# Shaping a nanobody against a DUF4242 domain

The starting design is a nanobody (VHH) modelled against a DUF4242 domain-containing protein from Actinomycetes. Every structure and binding outcome here comes from computation, not measurement.

Target sequence: MYLAIVTLVPGAATPRQPIDEQVLVDVLWTRVTPTDRIEHISTAVSADVIELGFYVHAENRREADRAARSIGDRACGTVPVLREWRPAPGARDQ

Starting nanobody: DVQLQESGGGLVQAGGSLRLSCAASGSISSLLAVGWWRQAPGKEREFVARIIEKPNIKLADSVKGRFTISIDSAENTLALQMNRLKPEDTAVYYCFALDTGQYWGQGTQVTVSS

In silico complex, binder last:
Amino acid sequence: MYLAIVTLVPGAATPRQPIDEQVLVDVLWTRVTPTDRIEHISTAVSADVIELGFYVHAENRREADRAARSIGDRACGTVPVLREWRPAPGARDQ
Amino acid sequence: DVQLQESGGGLVQAGGSLRLSCAASGSISSLLAVGWWRQAPGKEREFVARIIEKPNIKLADSVKGRFTISIDSAENTLALQMNRLKPEDTAVYYCFALDTGQYWGQGTQVTVSS
Repeated sequence: MYLAIVTLVPGAATPRQPIDEQVLVDVLWTRVTPTDRIEHISTAVSADVIELGFYVHAENRREADRAARSIGDRACGTVPVLREWRPAPGARDQ
Repeated sequence: DVQLQESGGGLVQAGGSLRLSCAASGSISSLLAVGWWRQAPGKEREFVARIIEKPNIKLADSVKGRFTISIDSAENTLALQMNRLKPEDTAVYYCFALDTGQYWGQGTQVTVSS
């Protein structure tokens, strides 16, 4: 099992408002599919960064990071409160 | 922006029931998440119940079997039915919504006397 982190950064016009970390976890579960093989989700929310932690039952680190990035992209595209956020480029070593 | 207004709080004896309602400025059923949180004096605000993009319902362990959360589509309200109330349920209850942002109502007082 691998911990894969997706770091979200705001766009220029993104409102800076608090988001409950537990509610965000529950919303992220609605964007996960069985093929993502997610065991656990954690979030950390600050004014300038949202960190999504995915615990993935993957064969290797690369597969885990790919699954996490896919969920992060899906969340930003479909979750209204996240639509002005985007995954940071090249942040998979975090 | 989503505006929320709670109602239905009050004083009730232990073992009794109350029903809280929350009216929203827009369609409640279209919101990403809606729910109830509570805050007792001197304590941090705590989760009670939420609905995430129907039909995903979650309740805090301390209220399972006693509280029911629902959306009344005809009234466009979020409801919390509270049964078998205990003194430890005494708190200000806040309506909560998540969609383009996170929104809170002003709160309604629930007091459960022994």

Numbering runs sequentially along each chain, without an antibody scheme.

The nanobody sits against a helical stretch of the target, from Val23 to Arg31, and reaches the patch at Pro80 and Val81. In CDR1, Leu32 rests on target Val27 and Pro80. In CDR2, Arg50 and Lys58 form salt bridges with target Asp26, Ile52 lies against the helix, and Glu53 engages target Thr30 and Arg31. In CDR3, Phe96 meets target Val23, Leu98 and Asp99 cover the patch, and Gln102 reaches a neighbouring target loop. Framework Trp37 touches Asp20 in that loop.

Each mutant carries one nanobody substitution and is compared with the running best, initially this design.

## 1. Thr100Tyr

Does the Thr100Tyr mutant outperform the running best at binding?

Result: No, it is predicted to underperform. Thr100 in CDR3 only grazes target Gln17, Pro80 and Val81, and with tyrosine the complex has no reliable pose. A large ring may be hard to accommodate at this edge.

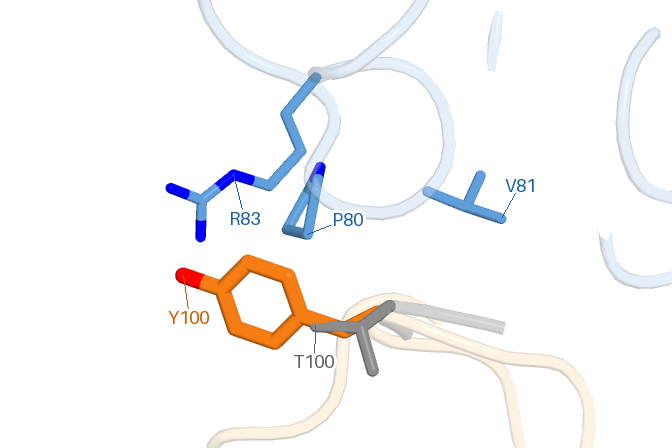
Thr100Tyr near target Pro80, Val81 and Arg83, with the old side chain gray, the new one orange and target residues blue. Throughout, dashed lines are the polar contacts of just the one model drawn; the description keeps to bonds found in a majority of the models.

## 2. Asp99Glu

Would Asp99Glu count as an affinity-maturing change?

Result: No, predicted affinity stays about flat. Either acid at this CDR3 position packs against target Pro80 and makes a backbone-to-backbone hydrogen bond with Val81. That bond does not use the side chain, which may explain why an extra methylene matters little.

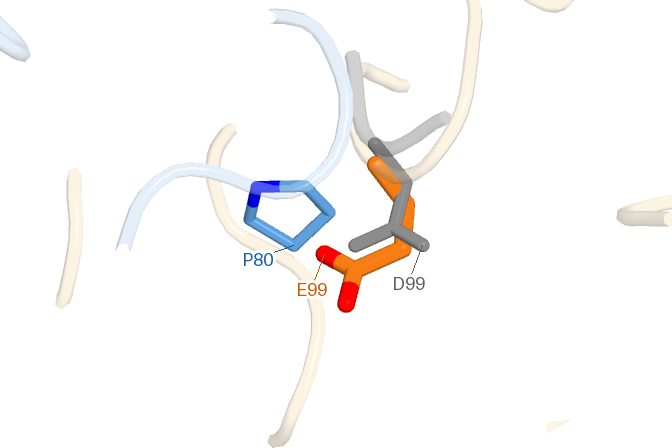
Asp99Glu beside target Pro80.

## 3. Leu98Asn

Should we worry that Leu98Asn might wreck binding?

Result: Yes, binding is predicted to worsen sharply. Leu98 in CDR3 packs against target Val81, whereas the mutant cannot be placed with confidence. Asparagine is similar in shape but polar, and a valine side chain offers its amide no hydrogen-bonding partner. The position probably needs a hydrophobic residue.

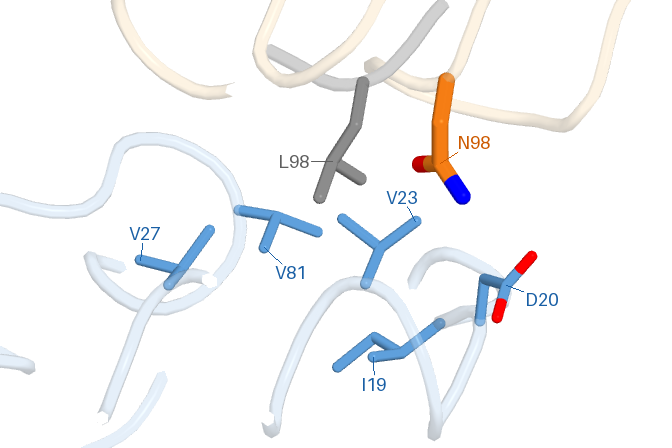
Leu98Asn among target Ile19, Asp20, Val23, Val27 and Val81.

## 4. Glu53Tyr

Does Glu53Tyr bind better than the running best?

Result: No, it is expected to do far worse. Glu53 in CDR2 hydrogen-bonds to target Thr30 and forms a salt bridge with Arg31. The mutant yields no dependable pose. Tyrosine removes the negative charge facing the arginine and adds bulk, and either could contribute.

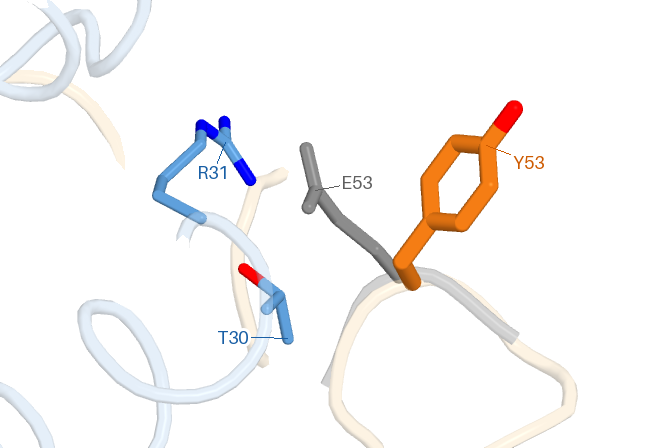
Glu53Tyr, laid onto the earlier design's pose, near target Thr30 and Arg31.

## 5. Ile52Thr

Would Ile52Thr mature affinity?

Result: No, it severely erodes predicted affinity. Ile52 in CDR2 lies against target Asp26 and Val27, and with threonine the binding arrangement becomes uncertain. Threonine keeps the branched shape but is smaller and carries a hydroxyl, so it likely provides too little nonpolar surface against the helix.

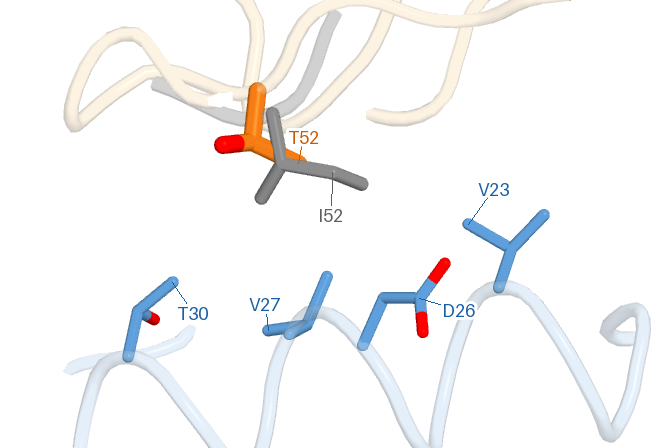
Ile52Thr, overlaid on the earlier design's pose, with target Val23, Asp26, Val27 and Thr30.

## 6. Gln102Ile

Is there reason to fear that Gln102Ile harms binding?

Result: Yes, modelled binding becomes much weaker. Gln102 in CDR3 hydrogen-bonds through its own backbone to target Gln17, and also bonds to the backbone of target Asp20. No trustworthy pose emerges for the mutant. An isoleucine side chain cannot form hydrogen bonds, so it plausibly leaves this loop less well held.

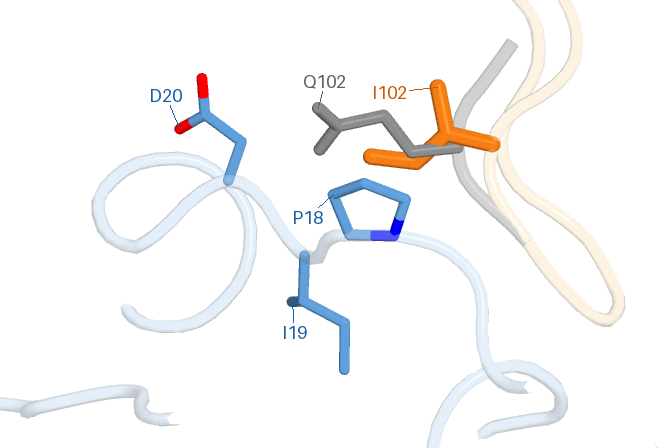
Gln102Ile beside target Pro18, Ile19 and Asp20.

## 7. Leu32Phe

Does the Leu32Phe mutant outperform the running best?

Result: Yes, it is predicted to outperform by a wide margin. Leu32 in CDR1 packs against target Val27 and Pro80. Phenylalanine keeps those contacts and also reaches Arg31 and Val79, suggesting that its broad ring better fills the space between the helix and the Pro80 patch.

Elsewhere, nanobody Trp37 gains contact with target Gln22 and Ile52 with target Thr30, while Glu53 loses its hydrogen bond to Thr30. Leu32Phe is carried forward as the running best.

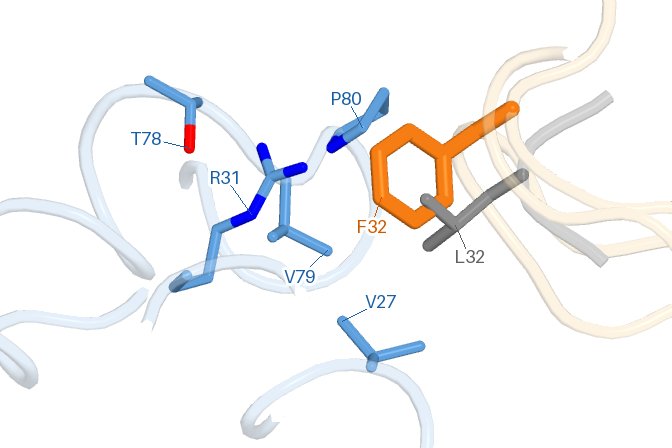
Leu32Phe among target Val27, Arg31, Thr78, Val79 and Pro80.

## 8. Phe96Tyr

Is Phe96Tyr an affinity-maturing substitution?

Result: No, computed affinity is about the same. Both rings at this CDR3 position pack against target Val23. The added hydroxyl finds no new partner on the target and seems merely tolerated, so Phe96 stays.

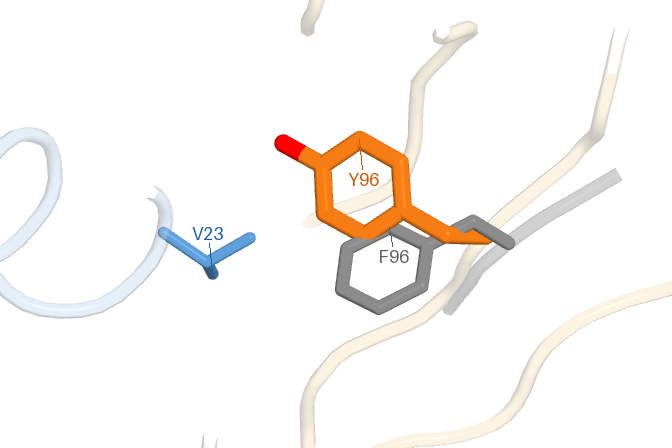
Phe96Tyr next to target Val23.

## 9. Leu98Asn

With Phe32 in place, should we worry about Leu98Asn?

Result: Yes, predicted binding again deteriorates greatly. Leu98 now touches target Ile19 as well as Val81, and asparagine once more leaves the pose unresolved. Better packing in CDR1 apparently cannot compensate for a polar group among these hydrophobic side chains.

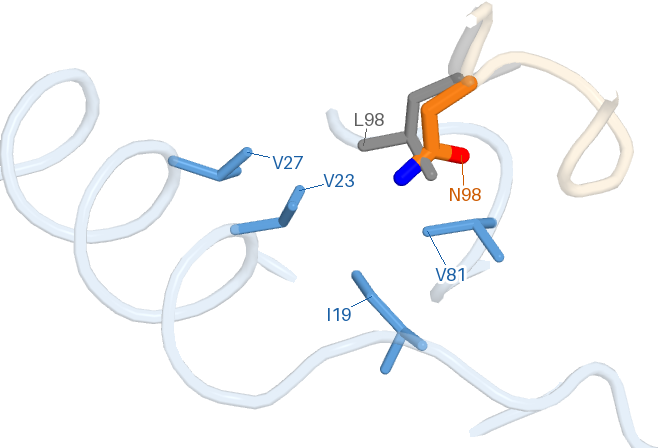
Leu98Asn, laid onto the earlier design's pose, with target Ile19, Val23, Val27 and Val81.

## 10. Arg50Ser

Does Arg50Ser beat the running best at binding?

Result: No, it is predicted to fall far short. Arg50 in CDR2 forms a salt bridge with target Asp26, while the short, neutral serine makes no lasting target contact. Nanobody Trp37 gains packing on target Asp20, and Lys58 on Asp26, but these apparently cannot replace the arginine's charge pairing.

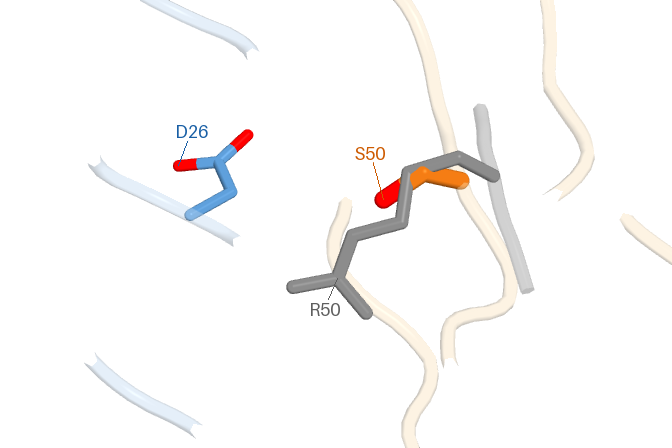
Arg50Ser near target Asp26.

## 11. Phe96Asn

Would Phe96Asn be considered affinity-maturing?

Result: No, expected affinity drops steeply. Phenylalanine packs against target Val23, but the smaller, polar asparagine keeps no consistent hold on the target.

Nanobody Asn56 and Lys58 pick up packing on target Thr30 and Asp26, respectively. Meanwhile Trp37 leaves target Gln22, and Gln102 loses its bond to the target's Asp20 backbone. Removing the ring seems to unsettle the surrounding interface.

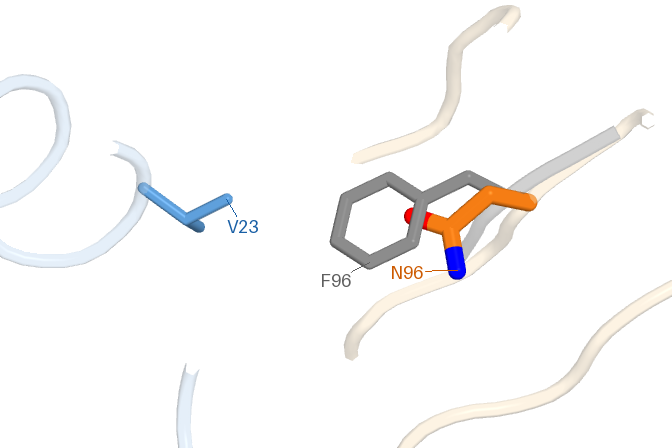
Phe96Asn near target Val23.

## 12. Phe96Thr

Might Phe96Thr damage binding?

Result: Yes, binding is predicted to suffer heavily. Threonine also loses the contact with target Val23. Nanobody Arg50 now packs on that valine, Asn56 and Lys58 gain the same contacts as in the previous mutant, and Trp37 again leaves target Gln22.

With tyrosine tolerated and both small polar residues costly, position 96 appears to need a large, mostly nonpolar side chain.

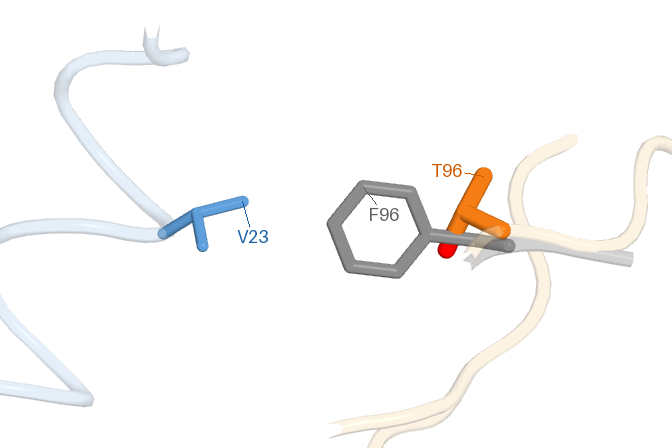
Phe96Thr near target Val23.

## 13. Ile52Leu

Does the Ile52Leu mutant outperform the running best at binding?

Result: No, they are predicted to perform alike. Leucine preserves isoleucine's packing on target Val27 and Thr30. Nanobody Leu98 gains contact with target Val23, while Phe32 loses contact with Arg31. Taken with the threonine mutant, this suggests that hydrophobic bulk matters more here than exact branching. Ile52 stays.

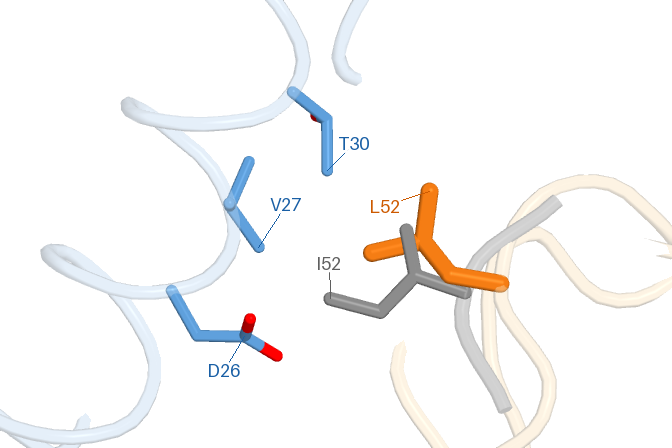
Ile52Leu against target Asp26, Val27 and Thr30.

## 14. Gly101Ser

Would Gly101Ser mature affinity?

Result: No, modelled affinity is essentially unchanged. Glycine and serine at this CDR3 position both just brush target Gln17 and Val81. There seems to be room for a small side chain but little for it to do, and Gly101 is retained.

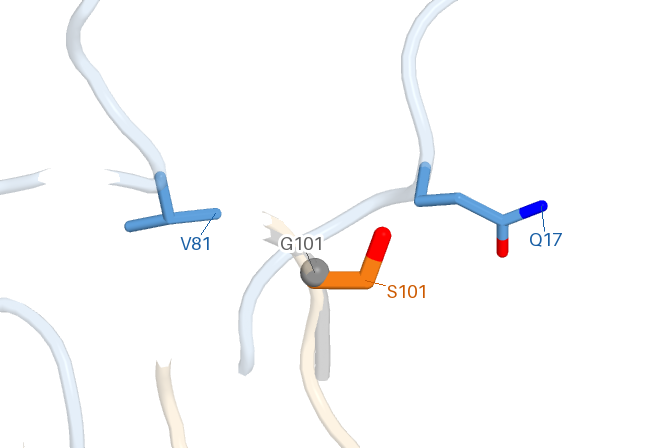
Gly101Ser near target Gln17 and Val81.

## 15. Arg50Lys

Should we be concerned that Arg50Lys could hurt binding?

Result: Yes, binding is predicted to worsen, though less than with serine. Lysine keeps the salt bridge to target Asp26, but nanobody Lys58 loses its own. Phe32 also loses target Arg31 and Ile52 loses Val27, although Leu98 gains Val23.

Positive charge alone therefore seems insufficient. Arginine's longer reach and flat guanidinium group may hold the helix in a position that better suits neighbouring contacts.

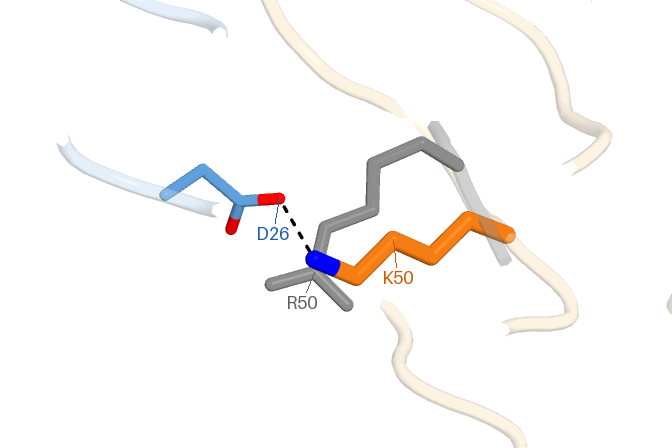
Arg50Lys beside target Asp26.

## 16. Ala33Leu

Does Ala33Leu bind better than the running best?

Result: Yes, it is predicted to outperform. Ala33 in CDR1 has no persistent target contact, while leucine lightly touches target Val23 and Val27. Nanobody Gln102 gains a hydrogen bond to the backbone of target Pro18, while Trp37 loses target Gln22 and Lys58 loses its salt bridge with Asp26.

Such light contact does not fully explain the gain, though leucine may fill a gap beside the valines. Ala33Leu is carried forward.

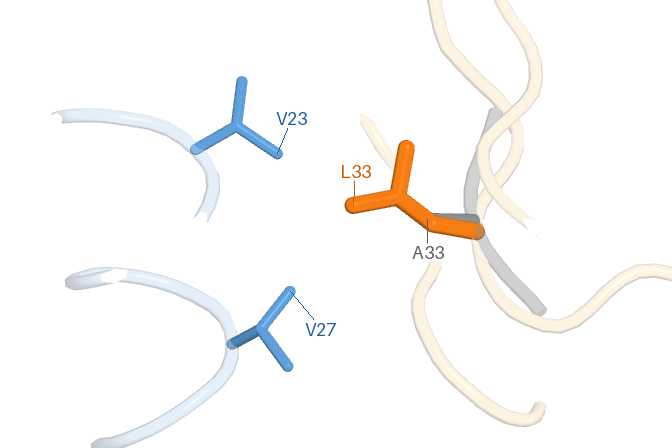
Ala33Leu near target Val23 and Val27.

## What this target wants from a binder

The overall best design is Leu32Phe/Ala33Leu, with a confidently modelled interface and far better predicted binding than the start.

Final nanobody: DVQLQESGGGLVQAGGSLRLSCAASGSISSLFLVGWWRQAPGKEREFVARIIEKPNIKLADSVKGRFTISIDSAENTLALQMNRLKPEDTAVYYCFALDTGQYWGQGTQVTVSS

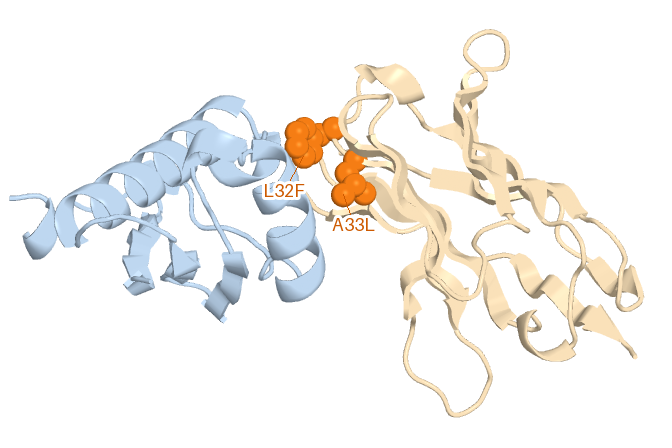
The whole final complex, with the target pale blue, the nanobody pale orange and the side chains that differ from the start as orange spheres.

The predictions favor hydrophobic cover over the target's valines and Pro80. On the nanobody, that means an aromatic ring at 32 spanning the helix and the Pro80 patch, leucine beside it at 33, isoleucine or leucine at 52, and leucine at 98 against target Val81. Phenylalanine or tyrosine is favored at 96, although in the final model it is framework Trp37 that packs on target Val23.

Around this core, they favor specific polar partners: nanobody Arg50 for target Asp26, Glu53 for target Arg31, and Gln102 for the target loop from Gln17 to Asp20. Either acid serves at 99, where the backbone bonds to target Val81, and glycine or serine serves at 101.

The predictions argue against small polar residues at 52, 96 and 98, tyrosine at 53 or 100, and isoleucine at 102. They also disfavor replacing Arg50 with serine, or even with the like-charged lysine.